A methionine at the end of a helix is the hub of the binding site on this target, a DUF4440 domain-containing protein from Flavobacteriaceae. The binder is a nanobody, numbered sequentially rather than by an antibody scheme. All structures and binding effects described here are computed, and none has been checked by experiment.

Target sequence: MKIKSLIILSLASIWITNCSQPPKDVTEEIVAANKVFIELFNAHKGTEIGNLYTEGGRLFPVNSPVIEGQEAIGQFWSAVFDMGIDNGVLTTVEVESFGDTAVEEGAYSLFDSNNNKLDEGKYIIVWKNVDGQWRLDRDIFSTNMPAPQPAQEEAPAEDNSETEN

Starting nanobody: QVQLQESGGGLVQAGGSLRLSCAASRSLDGMVRLNWYRQPPGMQRELVATILMDYITRYADSVKGRFTISRDRARNTVYLQMNSLKPEDTGVYYCNAKILDEDTGKYEDYWGQGTQVTVSS

Backbone model:
Amino acid sequence: MKIKSLIILSLASIWITNCSQPPKDVTEEIVAANKVFIELFNAHKGTEIGNLYTEGGRLFPVNSPVIEGQEAIGQFWSAVFDMGIDNGVLTTVEVESFGDTAVEEGAYSLFDSNNNKLDEGKYIIVWKNVDGQWRLDRDIFSTNMPAPQPAQEEAPAEDNSETEN
Amino acid sequence: QVQLQESGGGLVQAGGSLRLSCAASRSLDGMVRLNWYRQPPGMQRELVATILMDYITRYADSVKGRFTISRDRARNTVYLQMNSLKPEDTGVYYCNAKILDEDTGKYEDYWGQGTQVTVSS
């Protein structure tokens, strides 16, 4: 009779202890992974940036279709460098982890070689831990910048009879 | 295949304006970097303006503040608005599109045939 009561208390202690474990904080690891990304970005290493994604990685650029896979993503970043985007800054705002998955919110700025700002915005990245390495699995960014608008042609040379009637 | 056709070139006096258009034969929705180049008389072709994702723009120093590149997705058209034109802006202007081929993962280059812009003193 008395021995059964002691066993019940021991089981209750085990259950309470196991239910209170918080999620692991991986913020420093994600910040470190972003440093690798931005070092490759500033060195214009598009192919190597692509290899930082998972094999099924997806990039969601502004006003563009989804880009799938490491090779295509690497070529997207190479096209970014080819237009004269020279360097950038990433700022991690928040990271929440779920085992081998982490969700990061961040902000970015992009510059030309003269340090003129070309873009600024924010991003969400879903990270996956693959064999001890955090890799980009889903990468979406959104600009704060407006699209340019063509000015209305003011001269008679706007006579569009050549093609537009 | 994509065919690009420029229009809107011509003769204009210094200080005037022109708007160049580049019509594409089909939608340019696949990860497109869109460019305007020009070739001045007796000189090499040079990049004038570029646009990525409809909002990231870059201009040659000689045209900053005077030229604006833009895109109209509904018309499959890229524009170059050229204001405060100078004789130095004289040349053949070419439209260029770099489209990511989703099958190969590589960019393919497409060029228009060019339109003449002549700016008189």

That methionine, the target's Met83, meets CDR1 and CDR2 of the starting binder. CDR2 also reaches the target's Val62, Phe76 and Asp119, while CDR3 lies along the helix near Gln75. Every mutation is in the binder, and each trial builds on the best design so far, the incumbent.

Trial 1 tests Y55R in CDR2, where the tyrosine packs against target Val62, Asp119, Thr143 and Met145 and hydrogen-bonds to Asp119. Computed binding goes down sharply, and no reliable pose emerges. A positive charge near the aspartate apparently cannot replace the ring's fit.

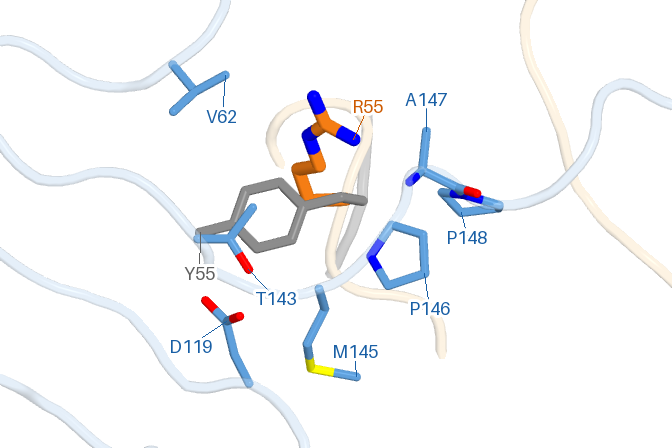
Y55R with target Val62, Asp119, Thr143 and Met145; the old side chain is gray, the new one orange and the target blue. Dashes in these pictures mark polar contacts in a single prediction; the description keeps to bonds found in a majority of the models.

Trial 2 makes I56P, replacing an isoleucine that rests on target Met83, Ile85 and Asp119. This is predicted to be strongly deleterious. The placement of the binder becomes uncertain, perhaps because proline restricts the CDR2 backbone and offers less nonpolar reach.

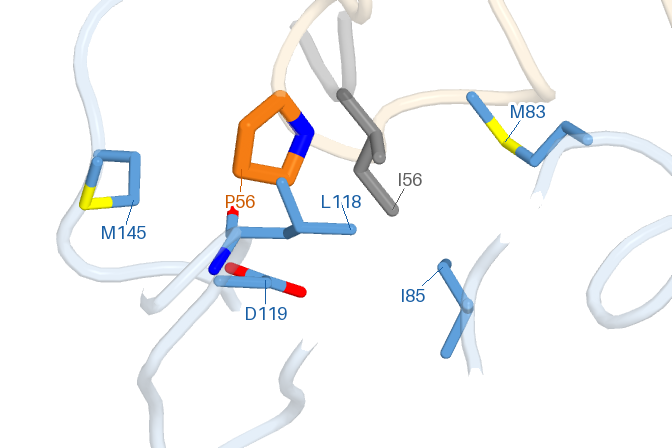
I56P overlaid on the earlier pose, near target Met83, Ile85 and Asp119.

In trial 3, L52M changes a CDR2 leucine touching target Val80 and Met83. The predicted effect is neutral. Methionine also reaches Phe76 and Ala79, but the wider contact does not displace the incumbent.

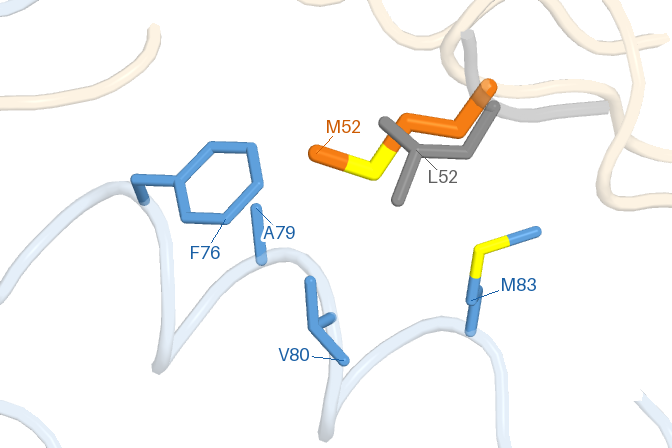
L52M with target Phe76, Ala79, Val80 and Met83.

Trial 4 pairs L52M with E102N, at a CDR3 glutamate that has no stable target contact. Computed binding goes up substantially, and both mutations enter the incumbent. Met52 packs as in the previous trial, while Asn102 only grazes target Val66, Ile67 and Ala72. Since L52M alone changes little, E102N appears decisive. Its sparse contacts do not explain the gain, but removing a negative charge near target Glu68 and Glu71 may relieve repulsion.

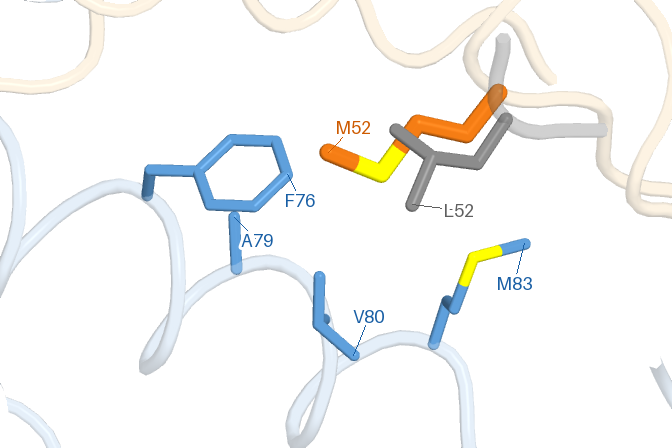
L52M, one of the paired mutations, with target Phe76, Ala79, Val80 and Met83.

Trial 5 introduces R58K in CDR2. In the incumbent, the arginine lies against target Met83 and Leu118 and forms a salt bridge with Asp112. The mutation is predicted to strengthen binding and is kept. Lysine still touches Met83 and hydrogen-bonds to the backbone of target Asp82, whose side chain now pairs with binder Arg33. These polar links at the helix end may outweigh the lost bridge.

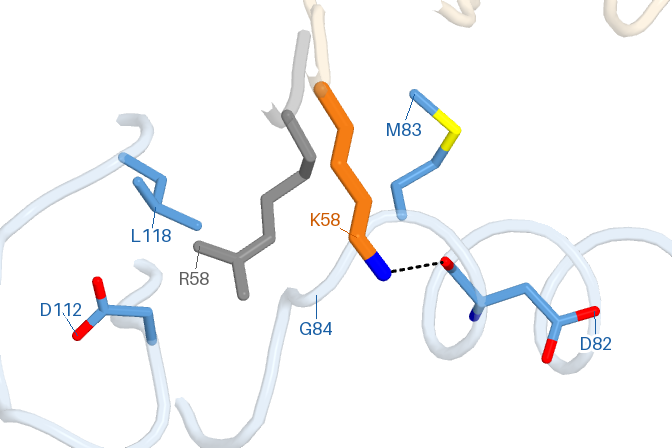
R58K with target Asp82, Met83, Asp112 and Leu118.

Trial 6 applies M52K to the methionine covering target Phe76, Ala79, Val80 and Met83. Computed binding falls steeply, leaving no dependable pose. This patch accepts leucine or methionine, so burying a charge in it is the likely problem.

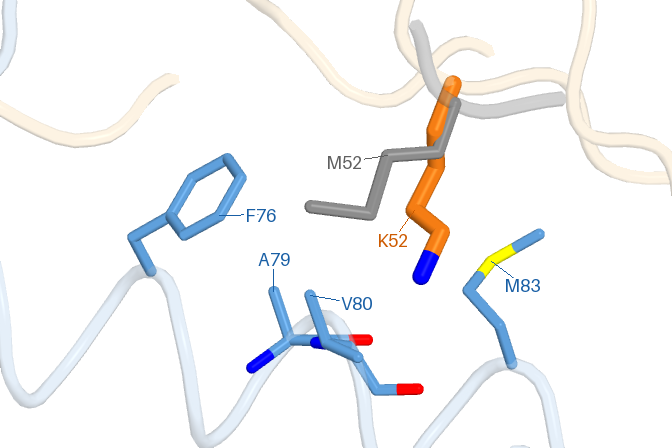
M52K overlaid on the earlier pose, near target Phe76, Ala79, Val80 and Met83.

Trial 7 combines G30S, at a CDR1 glycine that brushes target Pro65, with I56S, at the isoleucine on target Met83, Ile85 and Asp119. The pair is predicted to weaken binding greatly. No convincing complex forms in the model. Lost nonpolar packing at position 56 is plausible, although the two effects are not separated.

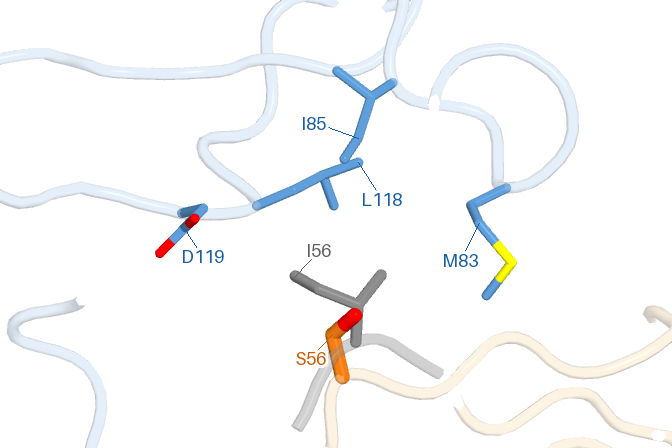
I56S overlaid on the earlier pose, near target Met83, Ile85 and Asp119.

Trial 8 changes the same glycine beside target Pro65 with G30I. Computed binding holds steady, and the incumbent remains. Isoleucine makes equally faint contact, suggesting a peripheral position. A hydrogen bond to target Asn63 is lost from binder Met53, and another is gained from binder Arg71.

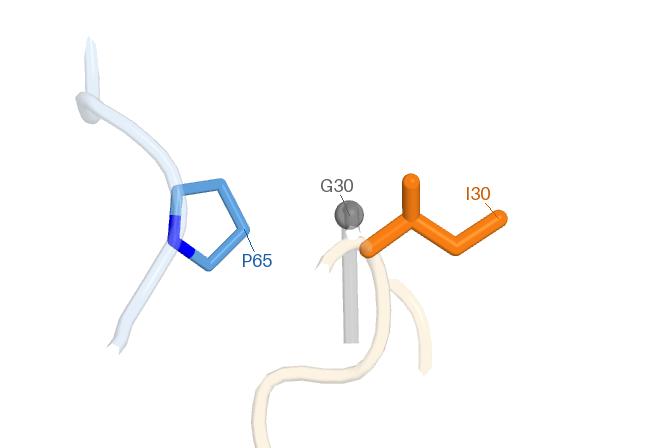
G30I beside target Pro65.

Trial 9 joins Y55R, at the tyrosine bonded to target Asp119, with G105E, at a CDR3 glycine lightly touching target Ala72. Together they are predicted to be highly deleterious. The pose shifts, and Arg55 leaves Asp119 for the backbone of target Met145 and Pro146. Glu105 sits near target Glu71 and may be repelled, though Y55R alone could account for the decline.

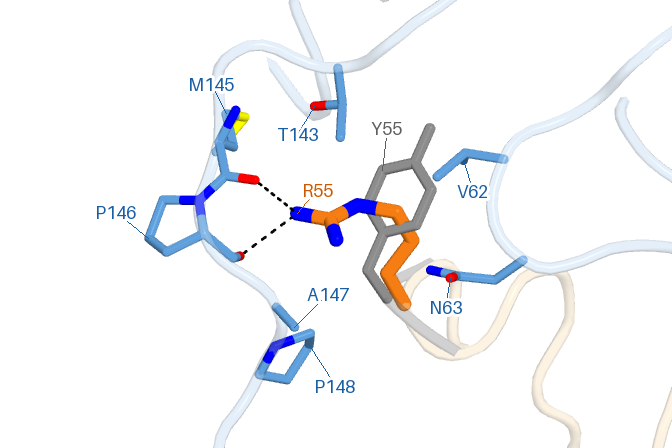
Y55R with target Thr143, Met145, Pro146 and Pro148.

Trial 10 makes M31Q, R33H and Y107W. In CDR1, Met31 skims target Pro65, while Arg33 pairs with Asp82 and touches Met83. In CDR3, Tyr107 contacts target Ala72 and Gln75 and bonds to the Ala72 backbone. Computed binding goes down. In a shifted pose, Gln31 meets target Phe76, His33 keeps only Met83, and Trp107 moves to Ala79, Asp82 and Met83. Binder Met52 loses Phe76 and Ala79, so disturbed central packing may contribute.

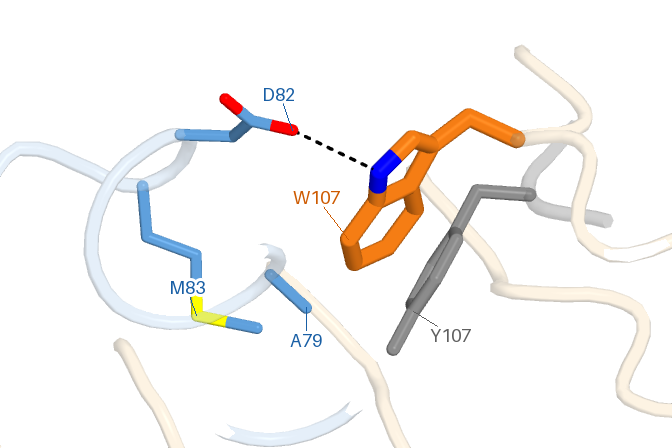
Y107W with target Ala79, Asp82 and Met83.

In trial 11, I51S alters a CDR2 residue in marginal contact with target Met83, and Y107L removes the ring lying on target Ala72 and Gln75. The combination is predicted to be neutral and is not retained. Ser51 and Leu107 touch the target only lightly, and the pose shifts. Binder Lys58 gains a salt bridge to target Asp112 as Arg33 loses its bridge to Asp82, possibly an even exchange.

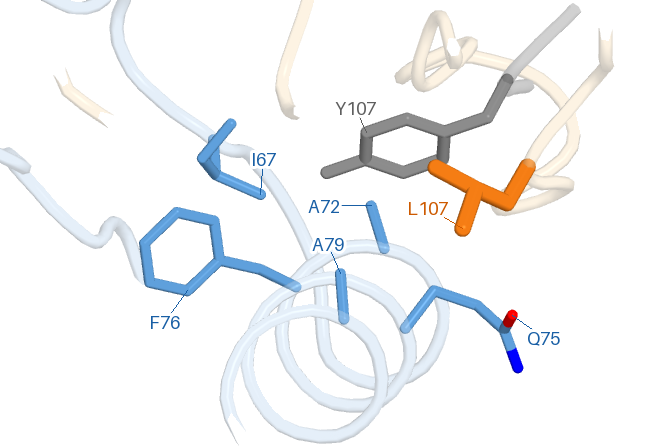
Y107L with target Ala72, Gln75 and Ala79.

Trial 12 brings together M52T, Y55D and I56V, at the CDR2 residues covering the target's Phe76 to Met83 patch, Val62 and Asp119, and Ile85, respectively. Computed binding drops markedly, without a credible pose. All three side chains shrink, and Asp55 would bring a like charge toward target Asp119, but no single cause is isolated.

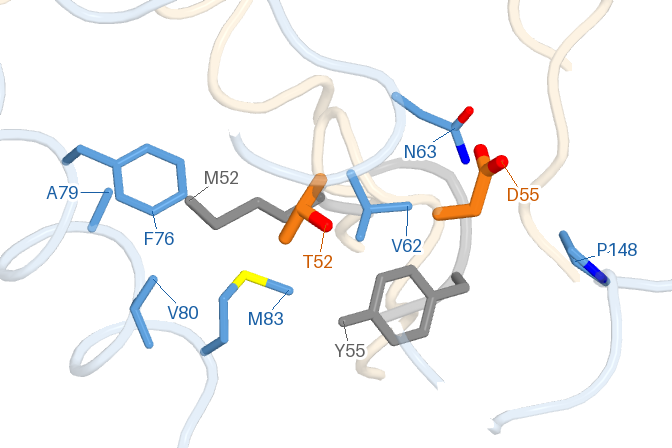
Y55D and M52T overlaid on the earlier pose, near target Val62, Phe76, Val80 and Met83.

Trial 13 tests G105A at the glycine just touching target Ala72. It is predicted to be beneficial and joins the incumbent. The added methyl group packs on target Glu71 and Ala72, and binder Leu100 gains contact with Ala72, Gln75 and Phe76. A small uncharged side chain seems to seat CDR3 more closely against the helix.

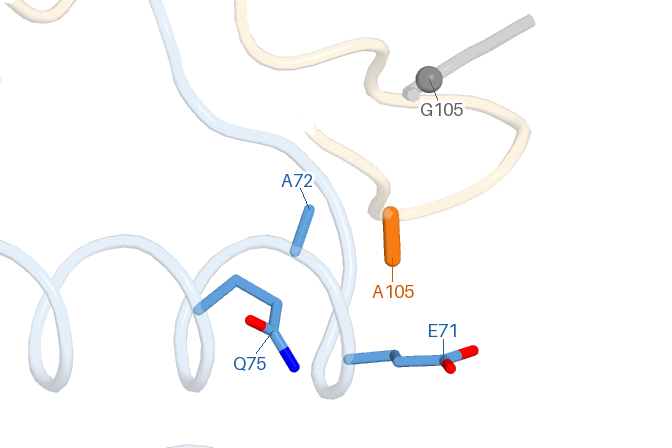
G105A with target Glu71, Ala72 and Gln75.

Trial 14 comprises V32M, L100V and N102L. Binder Val32 touches target Phe76, and Leu100 spans Ile67, Ala72, Gln75 and Phe76. Binder Asn102 now hydrogen-bonds to the backbone of target Val66 and Glu68. The set is predicted to weaken binding severely. Met32 and Val100 keep only slight contacts, and Leu102 moves to target Pro65, its side chain unable to form hydrogen bonds. Any of these losses could contribute.

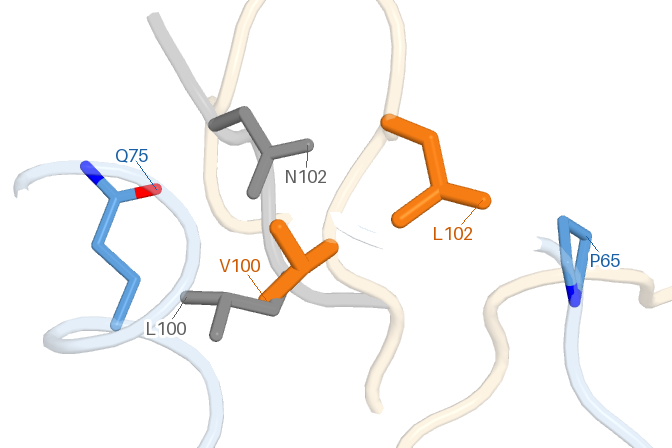
N102L and L100V with target Pro65 and Gln75.

Trial 15 makes R33I, M52L and I56L. The old residues all touch target Met83 and also engage Asp82, the Phe76 patch and Ile85, respectively. Computed binding is essentially unchanged, so the incumbent stands. Ile33 trades the salt bridge for packing on target Ala79, Leu52 keeps only Met83, and Leu56 adds Leu118. Gains and losses may cancel.

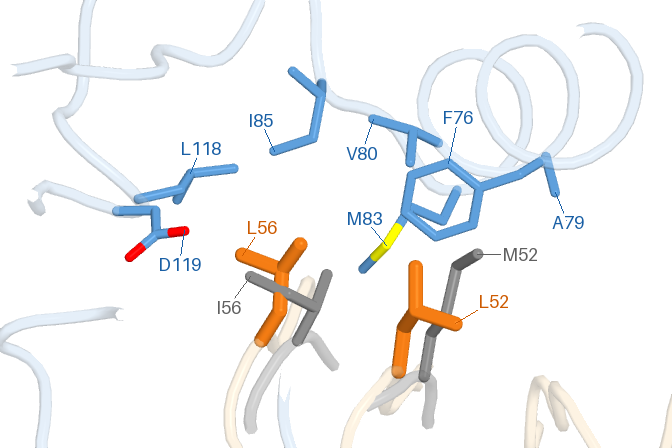
I56L and M52L with target Phe76, Met83, Ile85 and Leu118.

Trial 16 applies Y55R to the current incumbent, whose tyrosine still contacts target Val62, Asp119, Thr143 and Met145. Again computed binding goes far down. Arginine bonds to the backbone of target Met145 and Pro146 and rests on Pro148, which seems a poor substitute for the ring's packing and its bond to Asp119.

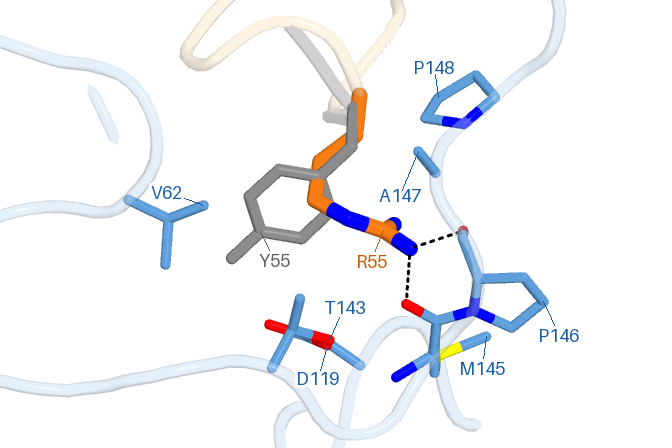
Y55R with target Asp119, Met145, Pro146 and Pro148.

Trial 17 combines M31P, at the methionine skimming target Pro65, with R33I and I56L, at the residues engaging target Asp82, Met83 and Ile85. The set is predicted to strengthen binding and is adopted. Pro31 packs on target Pro65 and Ile67, Ile33 grazes Ala79, and Leu56 holds Met83 and Ile85. Proline may stiffen CDR1 usefully, but the comparison with trial 15 also differs at positions 52 and 105's surroundings in the model, so no mutation earns sole credit.

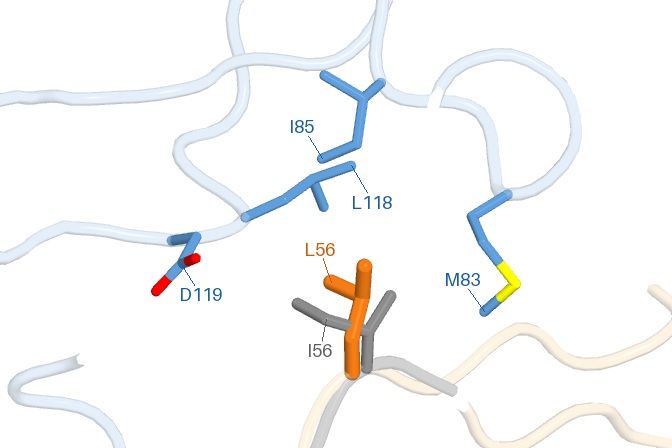
I56L with target Met83, Ile85, Leu118 and Asp119.

This last incumbent is the best design overall, carrying M31P, R33I, L52M, I56L, R58K, E102N and G105A. Its modeled interface is confident, and its predicted binding is far stronger than that of the start.

Final nanobody: QVQLQESGGGLVQAGGSLRLSCAASRSLDGPVILNWYRQPPGMQRELVATIMMDYLTKYADSVKGRFTISRDRARNTVYLQMNSLKPEDTGVYYCNAKILDNDTAKYEDYWGQGTQVTVSS

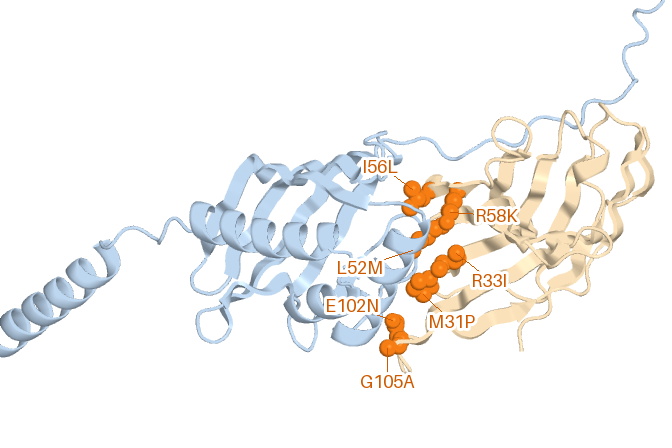
The final complex, with the target pale blue, the binder pale orange and the mutated side chains as orange spheres.

The predictions favor a binder anchored by CDR2. Tyr55 supplies a ring and a hydrogen bond to target Asp119, while methionine or leucine at 52 and leucine or isoleucine at 56 cover the nonpolar surface around target Met83. Binder Met53, never varied, contacts target Pro61, Val62, Phe76 and Phe141, and lysine at 58 suits the helix end at target Asp82. In CDR3, the models favor a neutral hydrogen-bonding asparagine at 102 and a small alanine at 105, with Leu100 retained against target Ile67 and Ala72. Proline at 31 and isoleucine at 33 have support only in combination. The changes to avoid are arginine at 55, lysine at 52, proline at 56 and, less certainly, smaller polar residues in the CDR2 core or acidic residues facing target Glu68 and Glu71.